Side-chain preferences of a minibinder against a Prevotellaceae ATP-grasp protein

This site asks a binder to cover greasy side chains on a helix and a neighbouring strand while accommodating the charged and polar groups around them. The target is an ATP-grasp domain-containing protein from Prevotellaceae, and the binder is a 94-residue minibinder. All structures and binding outcomes here are computed predictions, not measurements.

Target sequence: MLNFALEFNALHDGSVRYAGLSLFDTTETGGYTGNTLAPQAALERVLARQFDGLDILKEICSAVLSQRIAARYEGPLGVDMMLVKTAQGIMLHPCIEVNLRRTMGYVALDVARAEYDLPSALRPLFG

Starting binder: SLDDLLDDLSRFLRRIFNADDDGGDEVEEVFRDDNGNVVVIARRRPDGTIVFRILDPNGRIRFAFPIELPPDIDDDDRDLKRLFALFLIAELLR

Predicted starting complex, target first:
């Protein structure tokens, strides 16, 4: 089982743009316990090993959210999803929850970006 | 055509999303192709979870996914989930 969210920005012009993928963990009862902090390419590779439809989900979510949400909401948002291993293979649980806020997954994107994109000019000059 | 598929799927989805569950039983709707073959089965549980099953030409389940409609879902969220299901099913049937 793999919990993930697609994080988006709903913009002034009515478009909804993909901001990134977040991977998060839950307890057996569904309680949030945290996000994996890693570069976007690494997170997308983890998902791609089990599911090859990520680009389709990004497009579907952007289209749906632009049509239904962007006129009424501007800002960050996320769509929670899940991959579940079944006897018939990997099954997608799409659109478990849509969160119109700066989600914990979006916070994780920002933290990871700061960690991996810190400008080298901030490093000390001494040895 | 894609427009005809989207119109037919939209009517199908409105039936299952708006199903009146007055007996506590699971509600089933089916979507058929032009030859009369069932290509999508939607089953809505009393708790509001709809499970969609997309069938291949041999009647085997090719893909399945749930959409959860909790009892207190507002109309905007329900419409958003319905539109998501519409686009996903249309993509899977192409």

In the starting model, the binder's second helix lies against the target helix bearing I60, V64 and R68, and its fourth strand runs beside target residues M91 to P94. Each step makes one or two substitutions in the parent sequence, meaning the best-ranked binder so far, and is judged against it. Substitutions always refer to the binder.

Step 1. I67Y+F84I changes a strand residue that only grazes target P94 and a helix residue nestled among target I60, C61, V64, M81, P94 and C95. Against the target, this form is predicted to perform far worse than the parent sequence. It has no reliable bound model. Losing the large ring at 84 is a plausible cause, but the two substitutions are not separated.

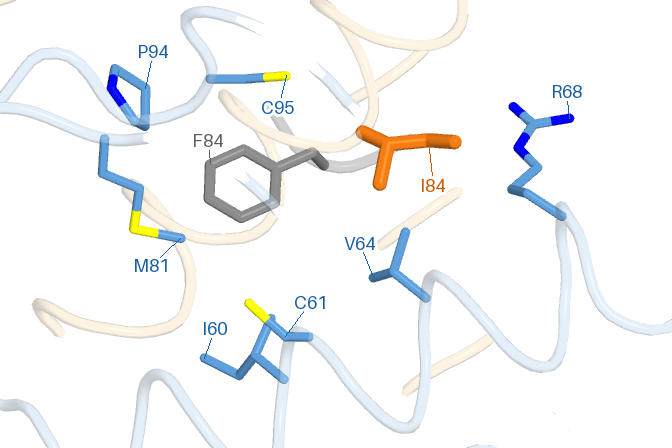
F84I is shown near target I60, C61, V64, M81, P94 and C95, with the old side chain gray, the new one orange and target residues blue. The close-ups each come from a single predicted structure, whose polar contacts are dashed; the text counts only contacts that most of the models share.

Step 2. L80A shortens a helix leucine that rests on target V64, R68 and I69. Relative to the parent sequence, it makes a much poorer predicted binder. The variant cannot be placed on the target with confidence. Alanine is probably too short to cover the nonpolar surface that leucine reaches.

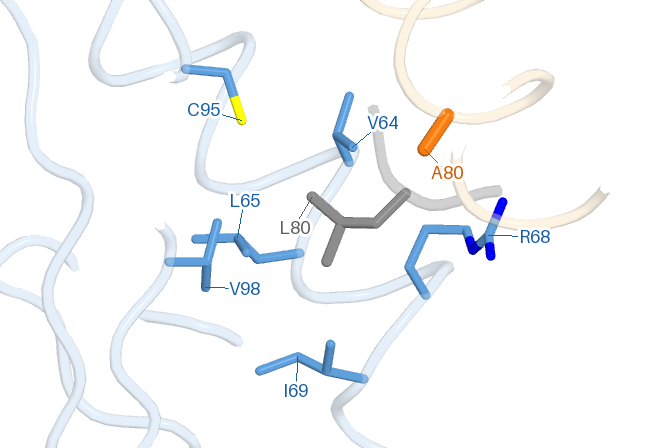
L80A is shown with target V64, L65, R68, I69, C95 and V98.

Step 3. L80Y puts an aromatic ring in place of the same leucine, beside target V64, R68 and I69. The prediction is that it leaves the binder holding the target less tightly. No dependable arrangement emerges, though the penalty is smaller than for alanine. Tyrosine may supply useful bulk in a shape that fits less well than leucine.

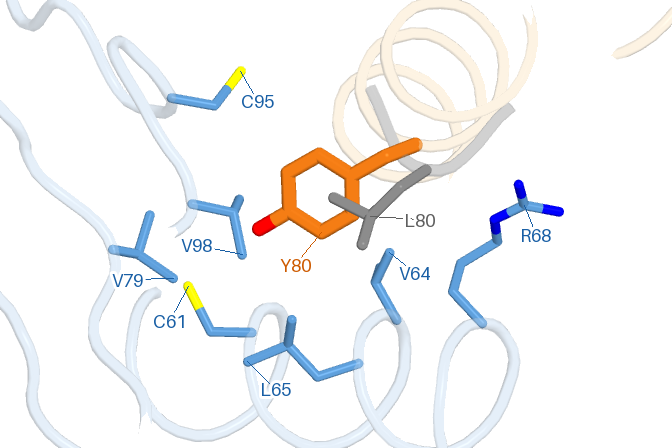
L80Y is shown with target C61, V64, L65, R68, V79, C95 and V98.

Step 4. F87D replaces a helix phenylalanine lying across target I60, A63 and V64. The aspartate form is computed to perform worse than the parent sequence. Its contacts are uncertain, but a short acid offers little carbon to cover this patch, and its charge would be costly to withdraw from water.

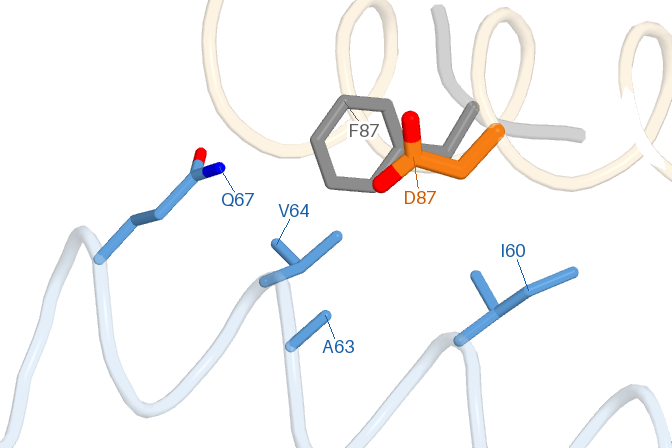
F87D is shown with target I60, A63, V64 and Q67.

Step 5. F84E places an acid where the binder's ring meets target I60, C61, V64, M81, P94 and C95. Relative to the parent sequence, it makes a far poorer binder in the model. No trustworthy complex results. The likely difficulty is burying a carboxylate in a hydrophobic pocket while also giving up the ring that fills it.

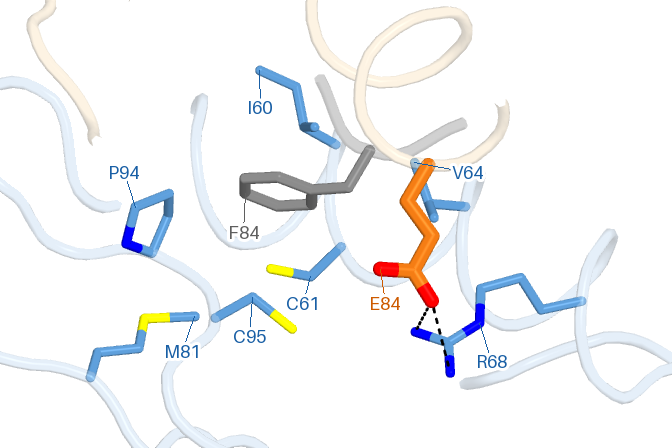
F84E is shown with target I60, C61, V64, M81, P94 and C95.

Step 6. A64M lengthens a fourth-strand alanine that touches target M91. The binder is expected to hold the target about as tightly as before, so the parent sequence stands. Binder M64 touches target Q88 and M91 and makes a backbone hydrogen bond with target L92. Binder P66 also reaches target M91, and binder E68 hydrogen-bonds to target H93. These added contacts do not explain the unchanged ranking.

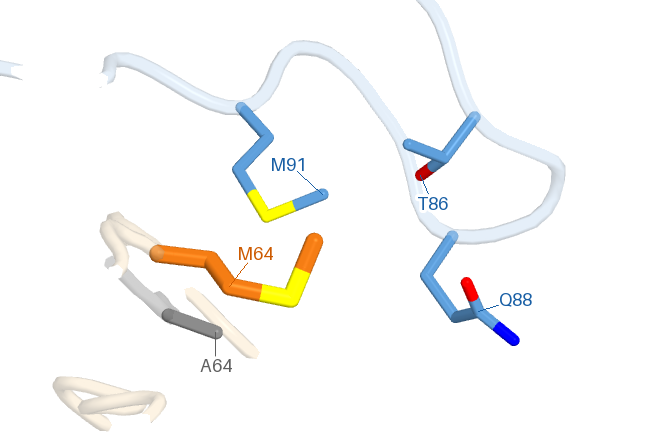
A64M is shown with target T86, Q88 and M91.

Step 7. F87R exchanges the helix ring over target I60, A63 and V64 for a long, basic side chain. Against the target, this form is predicted to perform far better, and it becomes the parent sequence. Arginine covers the same three residues. Elsewhere, binder P66 gains target M91, while binder L83 and F84 lose target Q67 and V64, respectively. Arginine's carbon stem probably preserves the packing while its charged tip stays hydrated, although the contacts alone do not account for so large a gain.

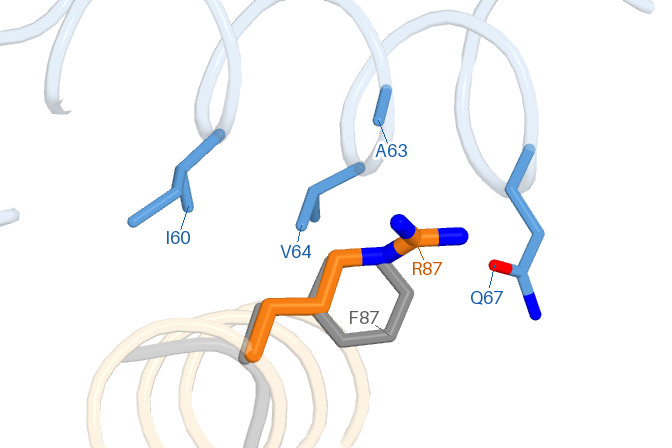
F87R is shown with target I60, A63, V64 and Q67.

Step 8. P66L replaces a fourth-strand proline that sits against target M91 and H93. It makes a roughly equivalent predicted binder and is not carried forward. Leucine keeps both contacts and, unlike proline, has a backbone NH to donate. Binder L66 and A64 now form backbone hydrogen bonds with target L92, binder F65 touches that residue, and binder V51 reaches target M91. Two losses may offset this: the salt bridge from binder D79 to target R68, and the contact of binder F84 with target M81.

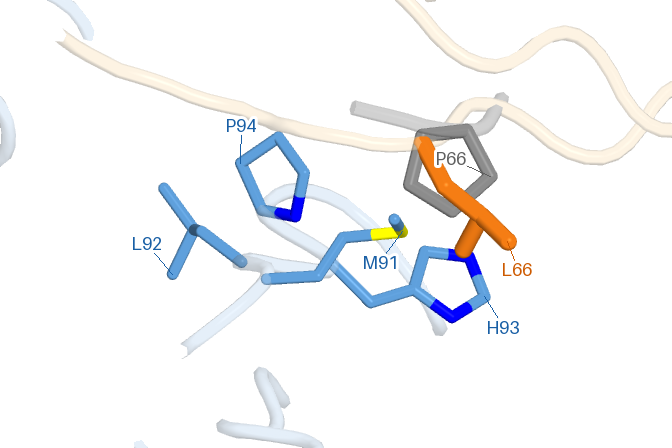
P66L is shown with target M91, L92, H93 and P94.

Step 9. A64L+R87Q changes a strand alanine that now only brushes target M91 and L92, along with the arginine over target I60, A63 and V64. The pair is predicted to leave the binder holding the target much less tightly. Binder L64 touches target M91, while binder Q87 keeps target I60 and V64 but loses A63. Giving up arginine's reach and charge is a likely cause, though this step does not isolate it.

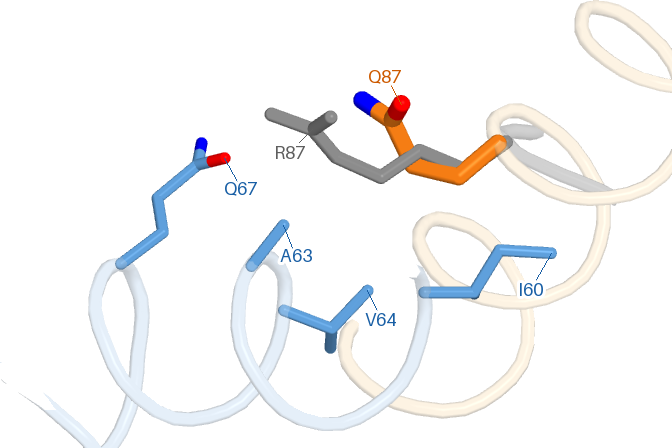
R87Q is shown with target I60, A63, V64 and Q67.

Step 10. E91R reverses the charge of a helix residue resting on target I56. This form is computed to perform worse than the parent sequence. Arginine keeps that contact and forms a salt bridge with target E59, while binder L83 and R87 both engage target Q67. However, binder D79, F84 and R87 lose their respective contacts with target R68, C95 and V64. In this sequence context, the rearrangement may cost more than the new ion pair returns.

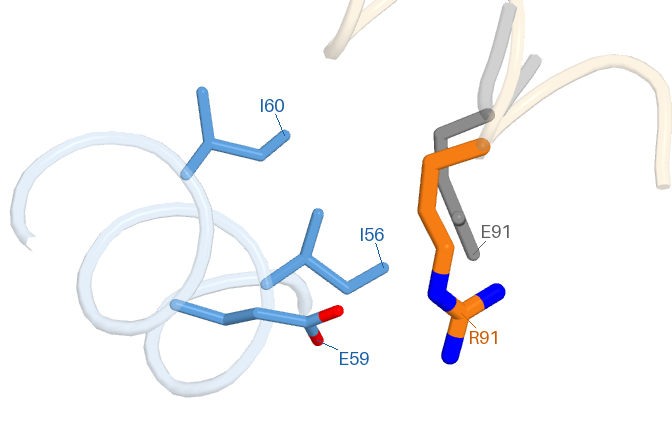
E91R is shown with target I56, E59 and I60.

Step 11. D76Y replaces a helix aspartate that forms a salt bridge with target R72. Relative to the parent sequence, it makes a far poorer predicted binder. Tyrosine lies against target R68 and R72 and hydrogen-bonds to the backbone of the former. Binder L83 gains target Q67, and binder R87 loses target A63. A neutral ring seems a poor exchange for a negative charge beside two target arginines.

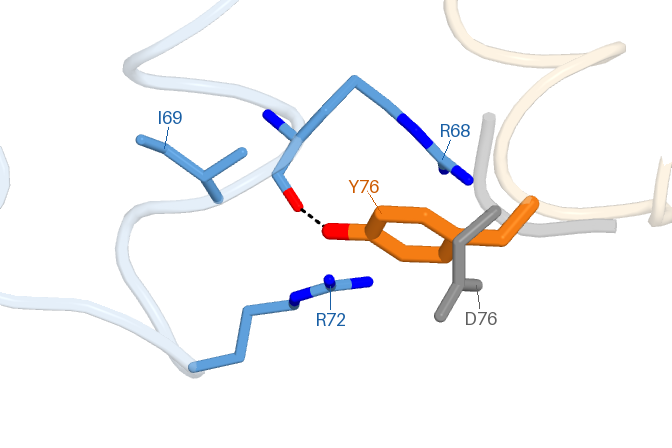
D76Y is shown with target R68, I69 and R72.

Step 12. F63I alters a fourth-strand phenylalanine that touches target F51 and L92. By prediction, it leaves the binder gripping the target far less tightly. Isoleucine retains only target F51. Binder F84 and R87 also lose target M81 and A63, respectively, although binder L83 gains target Q67. The ring's length and flat face probably span two target residues in a way that a branched side chain cannot.

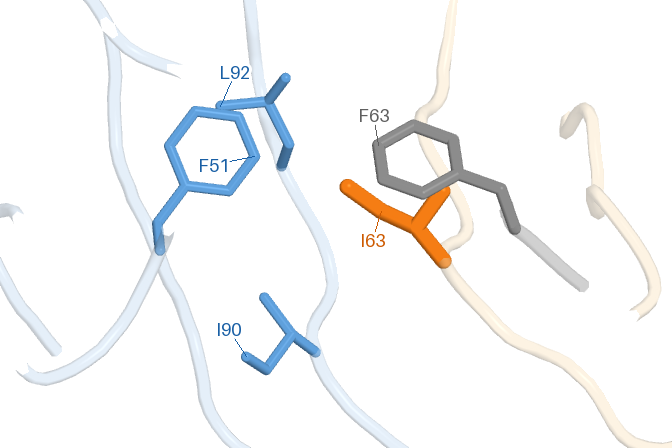
F63I is shown with target F51, I90 and L92.

Step 13. K81Y changes a helix lysine that makes only glancing contact with target C95 and I96. Against the target, the tyrosine form is modelled as performing far worse than the parent sequence. Its bound position is unresolved, and lysine's sparse contacts do not explain the drop. One possibility is that a rigid ring crowds a margin where lysine can bend toward water.

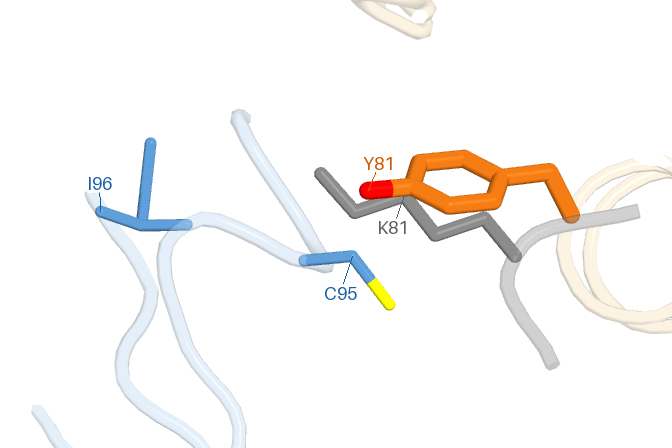
K81Y is shown with target C95 and I96.

Step 14. A64L+P66L puts two leucines on the fourth strand, where alanine skims target M91 and L92 and proline touches target M91 and H93. The pair makes a better predicted binder and becomes the parent sequence. Binder L64 contacts target Q88 and M91, binder L66 contacts target M91 and H93, and both form backbone hydrogen bonds with target L92. Binder V51, F65 and L83 gain target M91, L92 and Q67, respectively, while binder D79 and F84 lose target R68 and C95. Since P66L alone is neutral, A64L makes the difference here, perhaps by adding side-chain packing over the paired strands.

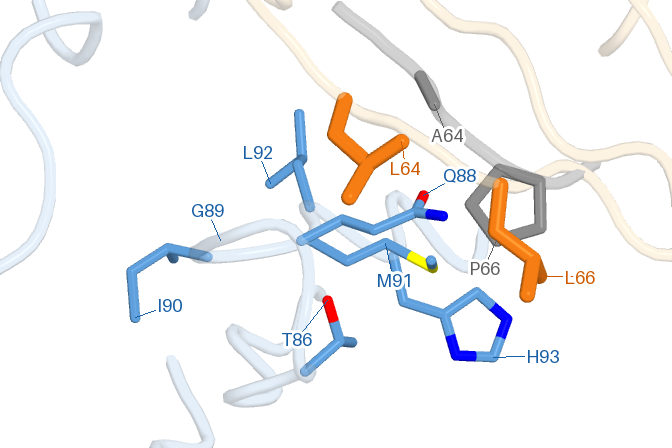
A64L+P66L is shown with target T86, Q88, M91, L92 and H93.

Step 15. V51Y enlarges a third-strand valine that touches target M91. The binder is expected to hold the target about as tightly, and valine stays. Tyrosine contacts the same methionine and finds no further partner, which suggests that this peripheral position has room for bulk but little use for it.

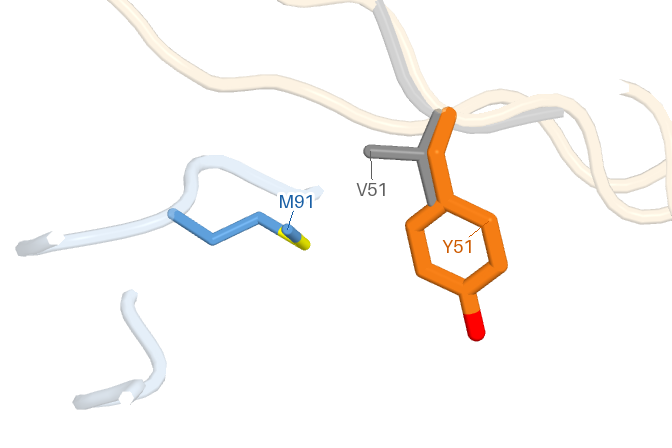
V51Y is shown with target M91.

Step 16. F84N puts a small amide in place of the helix ring now enclosed by target I60, C61, M81 and P94. This form is predicted to perform far worse than the parent sequence. No convincing bound arrangement is found. Because neutral asparagine fares badly, as glutamate does, the pocket probably needs nonpolar bulk as well as an absence of charge.

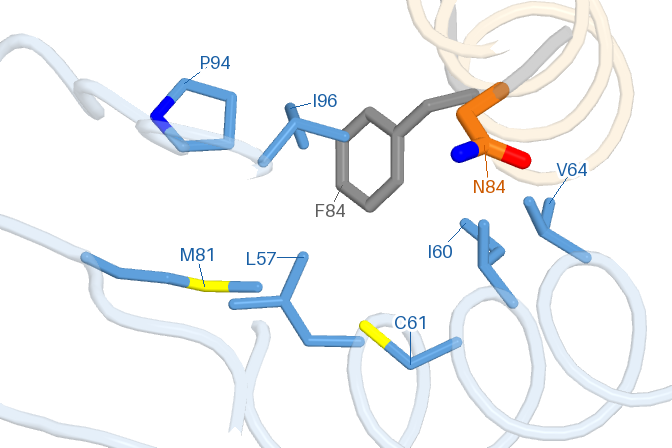
F84N, overlaid on the pose of the parent sequence, is shown with target L57, I60, C61, V64, M81, P94 and I96.

Step 17. R53L+K81I replaces a third-strand arginine that hydrogen-bonds to target Q88 and a helix lysine that grazes target C95. Relative to the parent sequence, the pair makes a poorer computed binder. Binder L53 scarcely reaches target Q88, and binder I81 has no consistent target partner. A hydrogen bond and two charges appear to be traded for almost no packing, but neither substitution can be blamed individually.

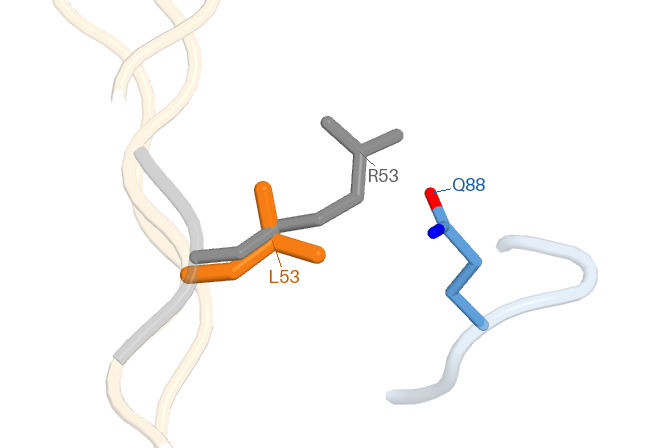
R53L is shown with target Q88.

Step 18. E91R is made in the parent sequence carrying both strand leucines, where the helix glutamate touches target I56 and lies near the similarly charged target E59. It is predicted to leave the binder holding the target more tightly, and it is carried forward. Arginine contacts target I56 and I60 and forms a salt bridge with target E59, while binder F84 regains target C95. The contrast with step 10 probably reflects context: here the substitution relieves a repulsion and adds packing without sacrificing other contacts.

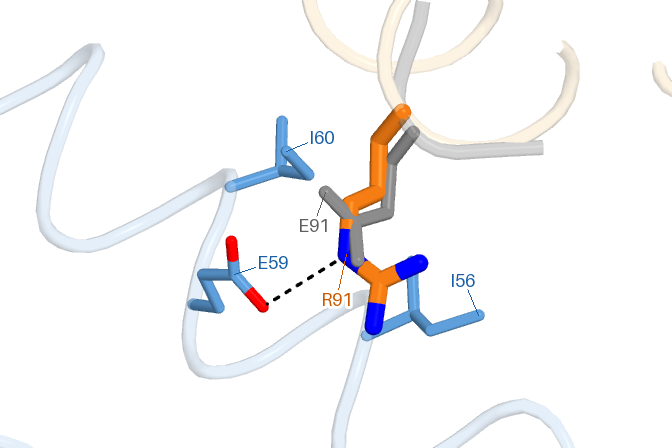
E91R is shown with target I56, E59 and I60.

Step 19. L80W+R91W changes two helix residues, the leucine against target R68 and the arginine that touches target I56 and I60 and pairs with target E59. This form is predicted to perform worse than the parent sequence. Binder W80 reaches target V64, R68, C95 and V98, and binder D77 gains a salt bridge with target R68. However, binder W91 keeps only target I56, binder F65 loses target P94, and binder L83 loses target Q67 and R68. The missing ion pair at 91, displacement by the large rings, or both may be responsible.

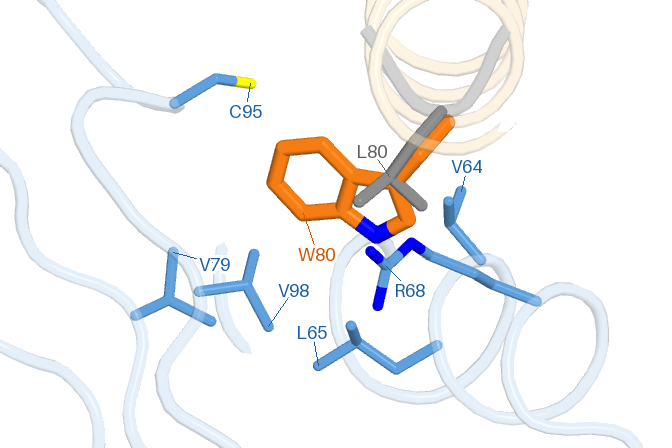
L80W is shown with target V64, L65, R68, V79, C95 and V98.

The best-ranked variant is that of step 18, which differs from the start by A64L+P66L+F87R+E91R. It is predicted to bind far better than the starting design, and its interface is modelled with confidence.

Final binder: SLDDLLDDLSRFLRRIFNADDDGGDEVEEVFRDDNGNVVVIARRRPDGTIVFRILDPNGRIRFLFLIELPPDIDDDDRDLKRLFALRLIARLLR

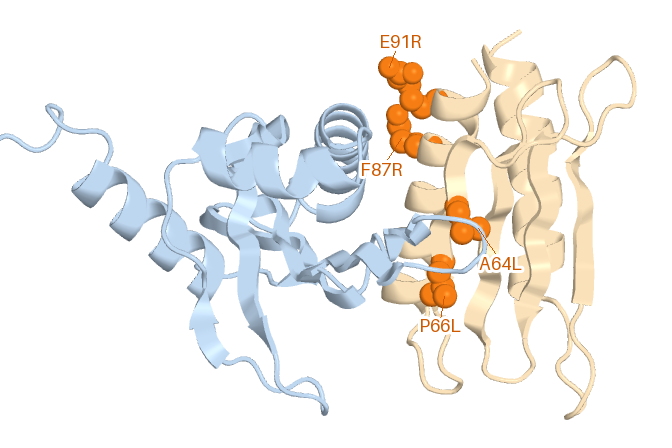
The final complex is shown with the target pale blue, the binder pale orange and the side chains that differ from the start as orange spheres.

On the binder's helix, the predictions favor a hydrophobic centre flanked by charges. Position 84 suits phenylalanine, set against target I60, P94 and C95, and position 80 suits leucine, with binder L83 adding packing nearby. Arginine at 87 covers target I60, A63 and V64 and, in the final model, hydrogen-bonds to target Q67. Arginine at 91 pairs with target E59, but is favored only with the strand leucines in place. Aspartate at 76 and lysine at 81 are best retained.

On the binder's fourth strand, the predictions favor phenylalanine at 63, spanning target F51 and L92, and leucines together at 64 and 66, which flank target M91 while their backbones pair with target L92. They disfavor polar or acidic residues at 84, aspartate at 87, smaller side chains at 63 or 80, and tyrosine at 76, 80 or 81. Added contacts alone do not ensure a predicted gain, so each side chain needs to match the shape and charge of its own part of the site.